# Fitting an antibody to the cold-shock domain of LIN28B

Exposed aromatic rings offer a binder something to pack against, but when they lie among lysines and arginines, covering them means accommodating those charges too. That is the problem posed by this site on the cold-shock domain of human protein lin-28 homolog B (LIN28B).

Target sequence: RGTGHCKWFNVRMGFGFISMINREGSPLDIPVDVFVHQSKLFMEGFRSLKEGEPVEFTFKKSSKGLESIRVTGP

Starting antibody Fv: VH: QVQLVQSGAEVKKPGASVKVSCKASGYDFLKYAMHWVRQAPGQGLEWMGYIIAFTGLTKYNEKFKGKATMTSDTSASTAYMELSSLRSDDTAVYYCARQSSYGSDSLGYWGQGTTVTVSS VL: DIVMTQSPSTLSASVGDRVTITCKASQSVSNYLAWYQQKPGKAPKLLISDATNLQSGVPSRFSGSGSGTEFTLTISSLQPDDFATYFCQQDNNLPFTFGQGTKLEIK

The two are predicted to dock like this:
Amino acid sequence: RGTGHCKWFNVRMGFGFISMINREGSPLDIPVDVFVHQSKLFMEGFRSLKEGEPVEFTFKKSSKGLESIRVTGP
Amino acid sequence: QVQLVQSGAEVKKPGASVKVSCKASGYDFLKYAMHWVRQAPGQGLEWMGYIIAFTGLTKYNEKFKGKATMTSDTSASTAYMELSSLRSDDTAVYYCARQSSYGSDSLGYWGQGTTVTVSS
Amino acid sequence: DIVMTQSPSTLSASVGDRVTITCKASQSVSNYLAWYQQKPGKAPKLLISDATNLQSGVPSRFSGSGSGTEFTLTISSLQPDDFATYFCQQDNNLPFTFGQGTKLEIK
């Protein structure tokens, strides 16, 4: 589980990256990028993110990096 | 610096298939989509689709569904496009292209193009 | 699909001329419009993104304007290097359609 903010999200392609700043309740010295697809956004309204939007999320480690499983607002 | 280097020209007979490669360098391949654009001789540009390198997820222009298959090999930073059941009207130059920035879908970086010629 | 219609299809002009190419969308694309230059045997080159944003390394004689459904590429003083084919492309809605192109020829 992590918290951070939307680094960028391309609404037209439906994917982006989150900058994780806290991991398992601990602040990170260097933010870690986490992939997000629009299908993993669990929010009211449209499934998109704005740059800088604060988020809470769960994620998994894959062979390609960290990938969001469930993303919500704070 | 971003570079996209495509495989060489191909001459094929009708009914065959061809796989064009696009090797990327100078950026994090996993953080971008790779687009494919076609240009028939003397014609304009046609957007074919993209692949998201991180997931392998694809979006196709409906015109090219069933004709084109886009894949990638993330360990080699290489995107591929396969054209199946080639016909003479598949003769074209095929470009790979990357978006100019994360938030822009304009195509700022282009491969040199791969000419595919289909003739009997 | 959003249809992008360029005019003119062919434009003859002389070095030093001011030239204007227009691109019309069948529905609003906001400011999500790009302009490309293509020379024979070469890949397209992005000139302008988001209707007005001149790309790095592109001469300042190129400018873009417009929003919604109507867009213009202007070359203020035509140079020999500018004889090429120009394409607009909308990137508001999938599929990201191109205009049919405008060939700029030497008079």

HC and LC mark the binder's heavy and light chains, and numbering runs sequentially along each chain. All structures and binding effects here are computed, not measured. Each variant is built on, and compared with, the best design so far, called the baseline.

## 1. HC D105N

Q: HC D105 hydrogen-bonds to target N10 and forms a salt bridge with target R12. What does the neutral HC D105N do?

A: Predicted binding is unchanged, and the baseline stays. Asparagine keeps the hydrogen bond and packs against target M13, while LC D91 takes over the salt bridge, which may offset the loss.

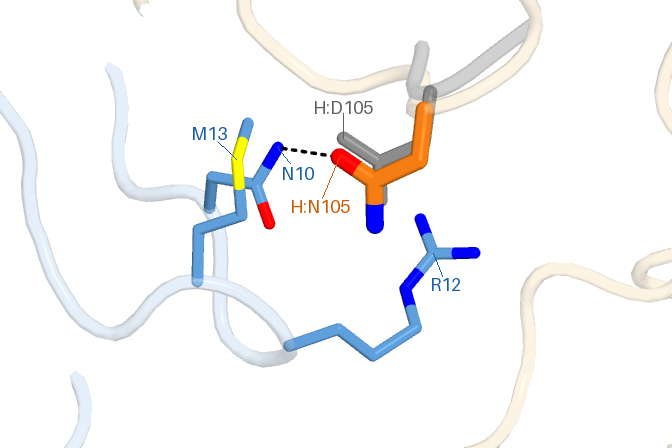
HC D105N is shown with the old side chain gray, the new one orange, and target N10, R12 and M13 blue. Each close-up shows one of several predicted models, with close polar atoms joined by dashes; the description keeps to bonds found in a majority of the models.

## 2. HC T55Y

Q: In CDR-H2, HC T55 rests against target F35. How does HC T55Y fare?

A: It ranks worse and is dropped. The variant has no reliable pose, so contacts cannot explain why tyrosine is disfavored.

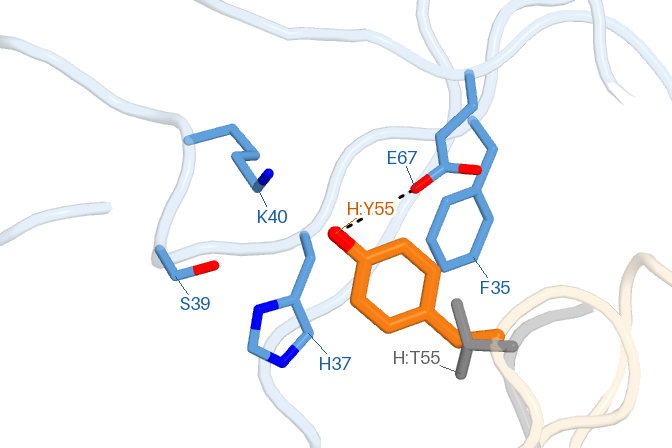
HC T55Y is shown with target F35, H37, S39, K40 and E67.

## 3. LC F96Q

Q: LC F96, in CDR-L3, has no consistent target contact. Does LC F96Q matter?

A: The variant ranks about the same and is not kept. Glutamine also finds no steady partner, and new packing elsewhere, on target R12 and M13, brings no net gain.

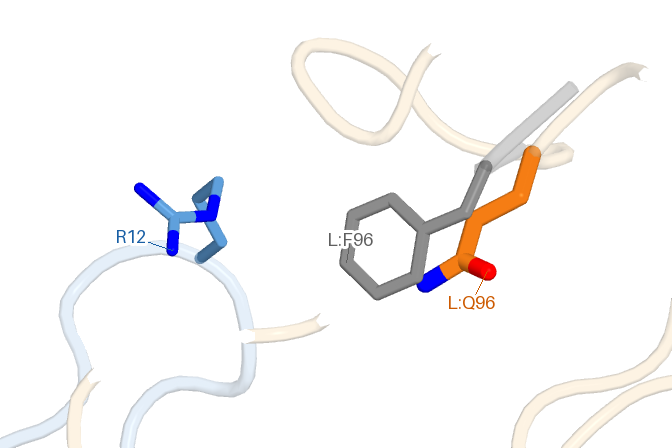
LC F96Q appears with target R12.

## 4. LC N92Y

Q: LC N92, also in CDR-L3, only grazes target R12. What happens with LC N92Y?

A: The edit is expected to hurt, so asparagine stays. Aromatic rings can stack against arginine, but the modelled complex is too uncertain to show where this one goes.

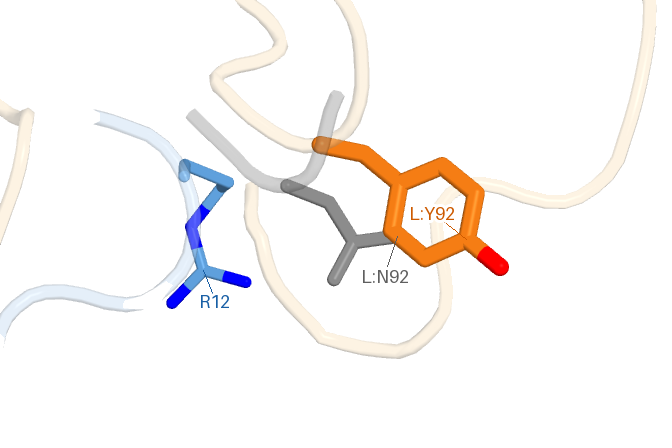
LC N92Y is drawn with target R12.

## 5. HC L30D

Q: In CDR-H1, HC L30 lies against target K64. What comes of HC L30D?

A: Predicted binding is reduced, and leucine remains. No dependable pose emerges. One possibility is that leucine suits the lysine's hydrocarbon stem better than a short, charged side chain does.

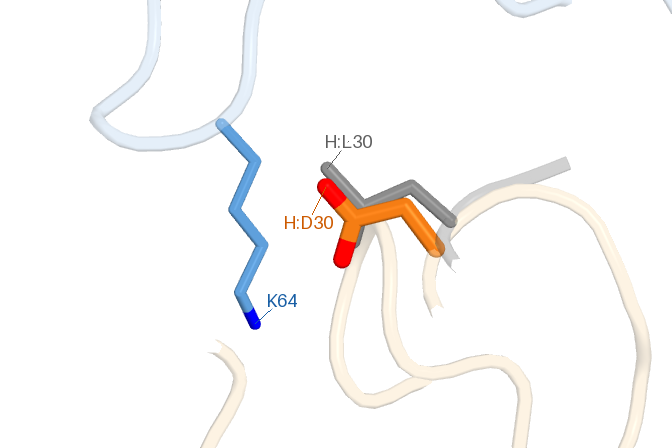
HC L30D is shown with target K64.

## 6. HC K31S, HC D105N and LC L94T

Q: HC K31 touches target F17 and pairs with target D33, but sits near the like charge of target K7. HC D105 engages target N10 and R12, and LC L94 brushes that arginine. What do HC K31S, HC D105N and LC L94T do together?

A: The combination ranks worse and is discarded. Its geometry is uncertain. HC D105N alone is neutral, which suggests that the cost involves the other edits or their interplay.

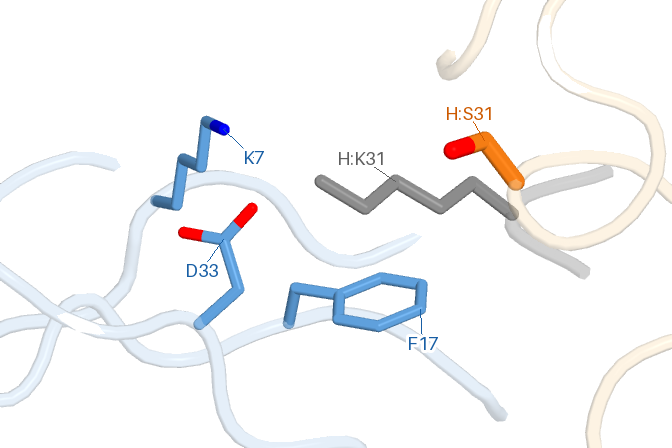
HC K31S appears with target K7, F17 and D33.

## 7. HC F54W

Q: HC F54 nestles among target F17, F35, K64, G65 and E67, with a backbone hydrogen bond to the lysine. How does the larger ring of HC F54W compare?

A: It ranks about level, so phenylalanine stays. The tryptophan cannot be placed reliably, leaving open whether it fills the same space.

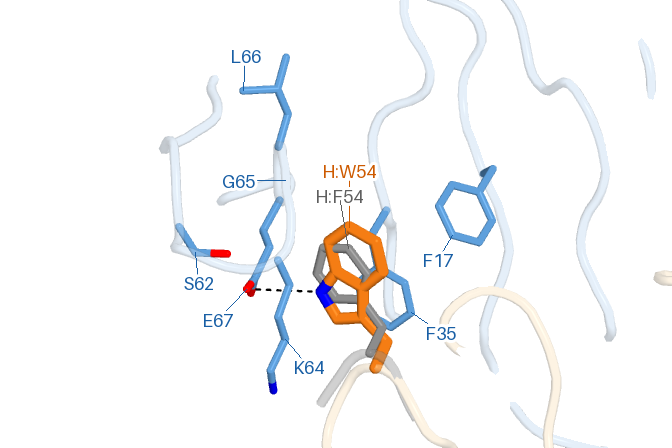
HC F54W is drawn with target residues including F17, F35, K64 and E67.

## 8. LC N31K

Q: LC N31, in CDR-L1, makes no lasting contact with the target. What does the added charge of LC N31K do?

A: Predicted binding is unchanged, as is the baseline. Lysine finds no steady partner either, and contacts gained and lost elsewhere appear to cancel.

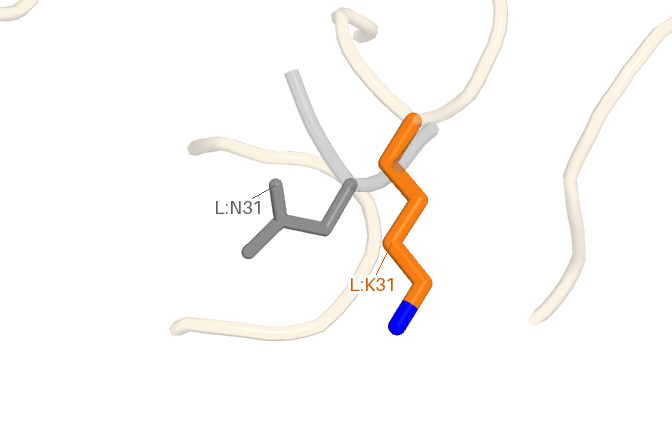
LC N31K is shown with no target residue close enough to draw.

## 9. LC N92W

Q: LC N92 sits at the edge of contact with target R12. What is the effect of LC N92W?

A: The variant ranks worse and is set aside. Its pose is unresolved, but with tyrosine also disfavored, this position may have little room for a large ring.

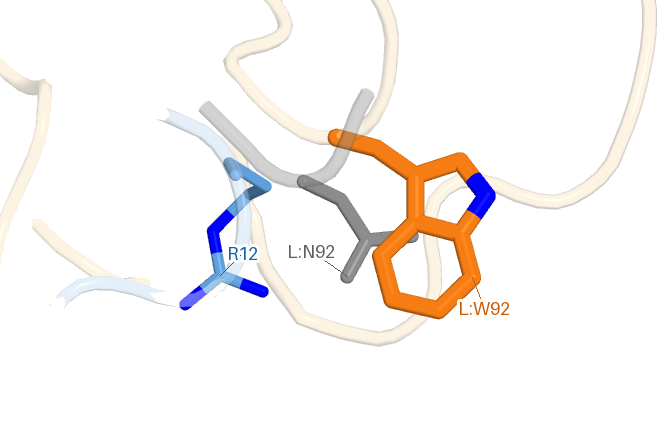
LC N92W appears with target R12.

## 10. HC G56D

Q: In CDR-H2, HC G56 scarcely reaches target K64. What follows from HC G56D?

A: Predicted binding is improved, and this becomes the baseline. Aspartate forms a salt bridge with target K64, while the backbone hydrogen bond to that lysine shifts from HC F54 to HC A53. The charge pair is the likely cause. Placement seems to matter, since aspartate at HC position 30, beside the same lysine, ranks worse.

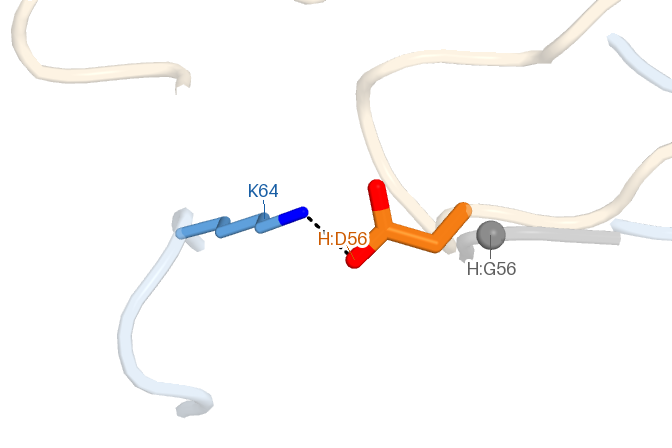
HC G56D is shown with target K64.

## 11. HC A33L, HC A53E and HC D105Q

Q: HC A33 touches target M13, HC A53 has a backbone hydrogen bond to target K64, and HC D105 engages target N10 and R12. How do HC A33L, A53E and D105Q fare?

A: Together they are expected to hurt, and none is kept. All three lengthen a side chain, so crowding is plausible, but there is no trustworthy pose to confirm it.

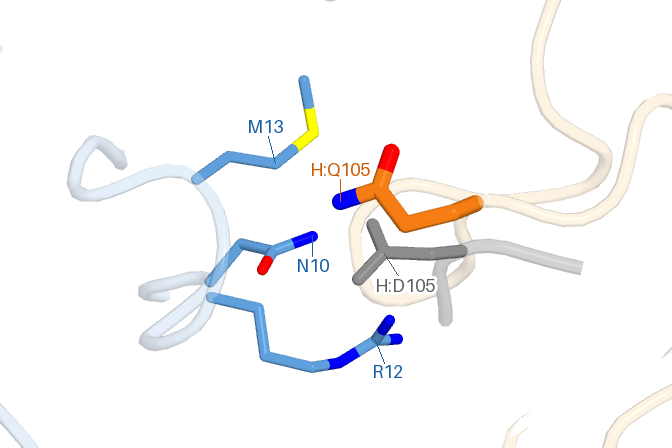
HC D105Q is drawn with target N10, R12 and M13.

## 12. HC K31N, HC D56G and HC L107F

Q: HC K31 contacts target F17 and D33, HC D56 pairs with target K64, and HC L107 has no steady target partner. What about HC K31N, D56G and L107F?

A: Predicted binding is reduced, so the baseline holds. The structure is uncertain. Undoing the favorable aspartate probably contributes, though its share cannot be separated here.

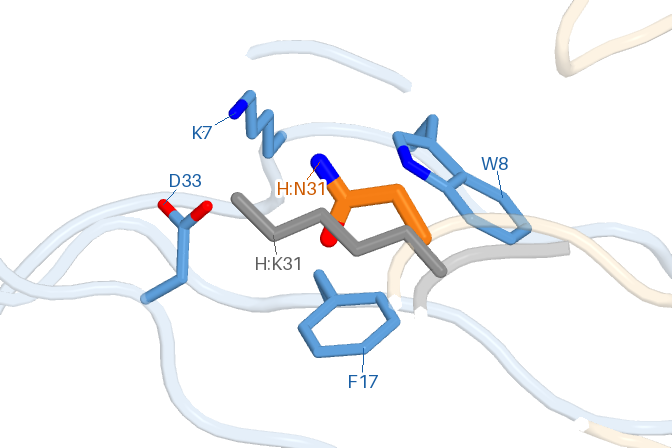
HC K31N appears with target K7, W8, F17 and D33.

## 13. HC T55W and HC D105T

Q: HC T55 leans on target F35, while HC D105 bonds to target N10 and R12. What do HC T55W and D105T bring?

A: The pair ranks slightly better, and both edits join the baseline. Tryptophan spreads over target F15, F35, V36 and H37 and hydrogen-bonds to target E67. Threonine hydrogen-bonds to target R12 and touches target M13. The broader coverage may be partly offset by losses, including the HC D105 salt bridge and the contact of HC F54 with target F17.

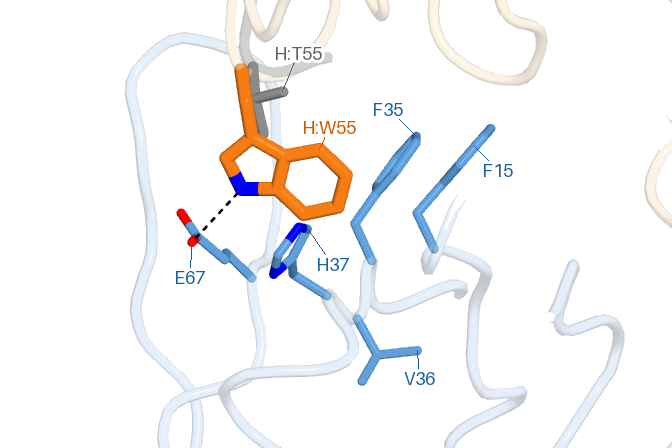
HC T55W is shown with target F15, F35, V36, H37 and E67.

## 14. HC D56Y and HC L57Y

Q: HC D56 pairs with target K64, and HC L57 sits against target H37. What happens with HC D56Y and L57Y?

A: Predicted binding is sharply reduced, and both edits are dropped. No clear pose emerges, but tyrosine cannot form the salt bridge, and two more rings may crowd this already aromatic loop.

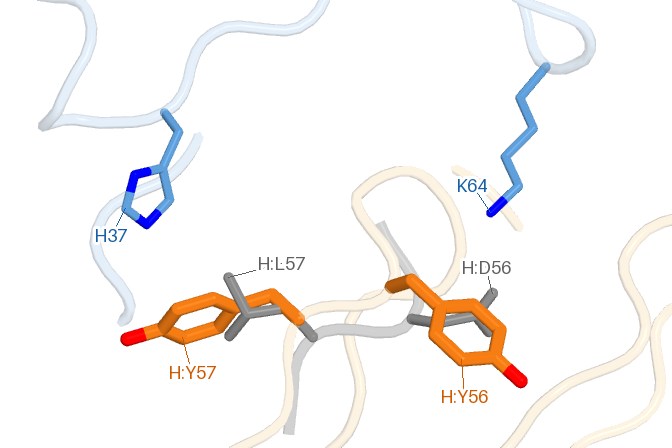
HC D56Y and L57Y are drawn with target H37 and K64.

## 15. HC K31S, HC A53I and HC G103T

Q: HC K31 touches target F17 and F35 and pairs with target D33, close to target K7. HC A53 and G103 have backbone hydrogen bonds to target K64 and R12, respectively. How do HC K31S, A53I and G103T fare?

A: This variant ranks far better and becomes the baseline. Serine only skims target W8, F15 and F17, isoleucine keeps the backbone bond, and threonine packs against target W8. Nearby, HC I52, F54 and W55 gain contacts with target F35, F17 and K40, respectively, though some other packing is lost.

Relief of charge repulsion and better cover of target W8 may outweigh the lost salt bridge. No single edit can take the credit, and HC K31S also occurs in variant 6, which ranks worse.

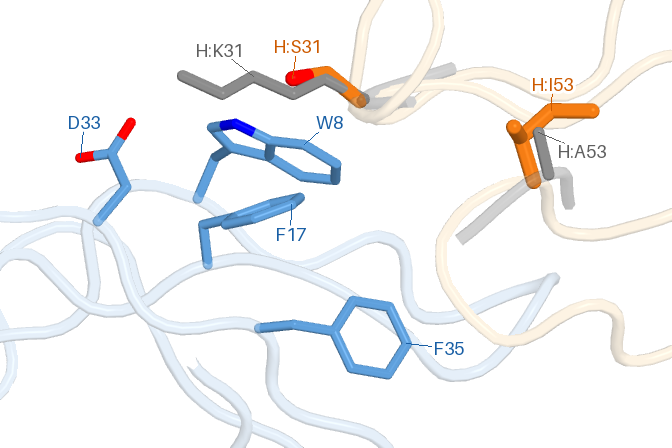
HC K31S and A53I appear with target W8, F17, D33 and F35.

## 16. HC W55L

Q: HC W55 now lies against target F35, H37 and K40 and hydrogen-bonds to target E67. What does HC W55L change?

A: Predicted binding is essentially unchanged, and tryptophan stays. Leucine still touches target F35 and H37, while HC F54 picks up contacts with target K64 and E67. Tryptophan's hydrogen bond therefore seems dispensable.

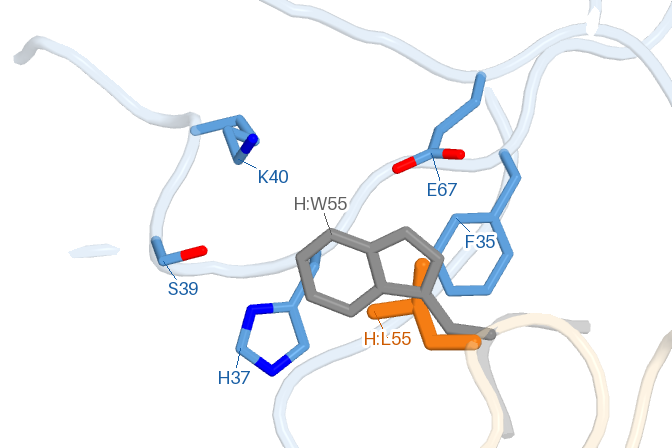
HC W55L is shown with target F35, H37, S39, K40 and E67.

## 17. HC L30Q, HC A33Y and HC Y102R

Q: HC L30 touches target K64, HC A33 meets target M13, and HC Y102 rests on target W8 with a backbone hydrogen bond to target N10. What comes of HC L30Q, A33Y and Y102R?

A: The set ranks far worse and is discarded. Without a reliable pose, the cause is speculative: crowding at target M13, lost packing, or added positive charge near a basic surface.

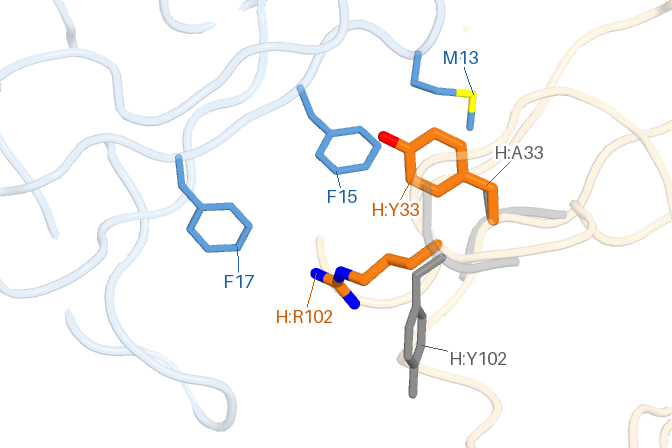
HC A33Y and Y102R are shown with target M13, F15 and F17, with the old binder laid onto the new pose.

## 18. HC A33F and HC Q99R

Q: HC A33 and Q99 both contact target M13. How do HC A33F and Q99R compare?

A: They are expected to hurt badly, and neither is kept. The pose is again unclear. Every variant that enlarges HC A33 ranks worse, suggesting tight space, although each also carries other edits.

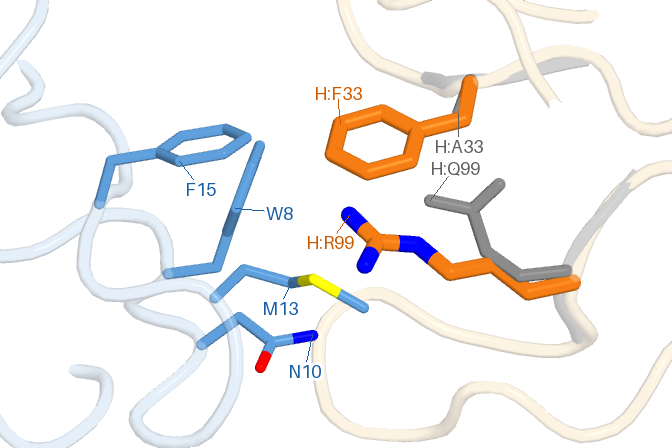
HC A33F and Q99R appear with target W8, N10, M13 and F15, with the old binder overlaid on the new pose.

## 19. HC S104F

Q: In CDR-H3, HC S104 has a backbone hydrogen bond to target N10. What does HC S104F do?

A: Predicted binding is reduced, so serine remains. The bond survives, HC T103 adds another to target N10, and HC A33 reaches target F15. These contacts do not explain the decline.

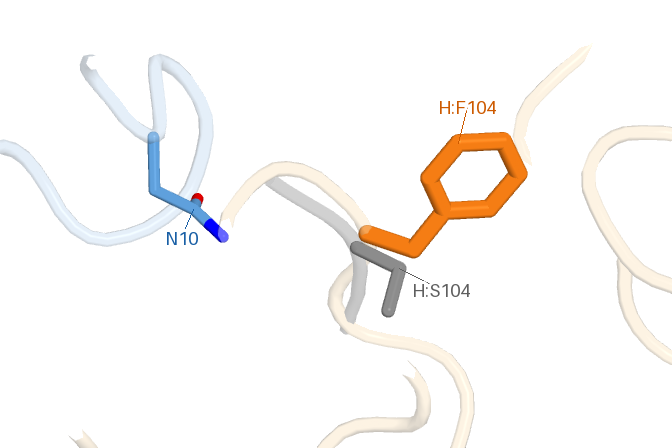
HC S104F is drawn with target N10.

## What this target wants

The best design is variant 15, which ranks far better than the start and has a confidently predicted interface. It carries HC K31S, A53I, T55W, G56D, G103T and D105T, with the LC unchanged.

Final sequence: VH: QVQLVQSGAEVKKPGASVKVSCKASGYDFLSYAMHWVRQAPGQGLEWMGYIIIFWDLTKYNEKFKGKATMTSDTSASTAYMELSSLRSDDTAVYYCARQSSYTSTSLGYWGQGTTVTVSS VL: DIVMTQSPSTLSASVGDRVTITCKASQSVSNYLAWYQQKPGKAPKLLISDATNLQSGVPSRFSGSGSGTEFTLTISSLQPDDFATYFCQQDNNLPFTFGQGTKLEIK

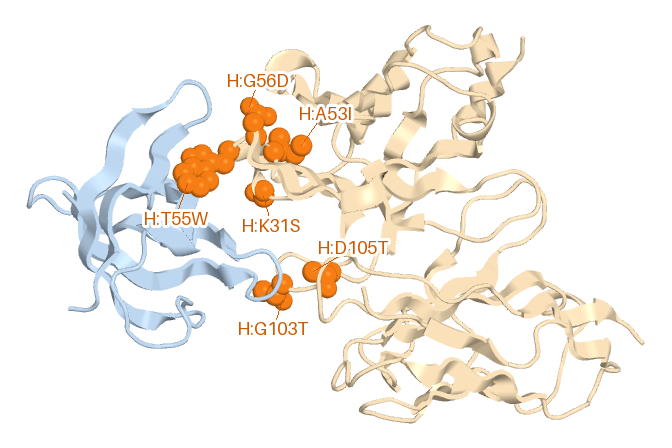
The final complex shows the target in pale blue, the binder in pale orange, and side chains that differ from the start as orange spheres.

The predictions favor a hydrophobic CDR-H2, with HC I52, F54, W55 and L57 covering target F15, F17, F35 and H37. Leucine serves about as well as tryptophan at HC position 55. Target K64 is best met by aspartate at HC position 56, the one gain traced to a single edit, and by nonpolar packing from HC L30.

Elsewhere, HC Y102 and T103 cover target W8, CDR-H3 makes backbone hydrogen bonds to target N10, and LC Y32 holds target R12. The small HC A33 joins HC Y50, Q99 and T105 around target M13. Serine, isoleucine and threonine at HC positions 31, 53 and 103 are favored as a set.

The predictions argue against large rings at LC position 92, aspartate at HC position 30, tyrosine at HC position 55 and phenylalanine at HC position 104. On the evidence of combined edits, they also disfavor bulk at HC position 33 and paired tyrosines at HC positions 56 and 57.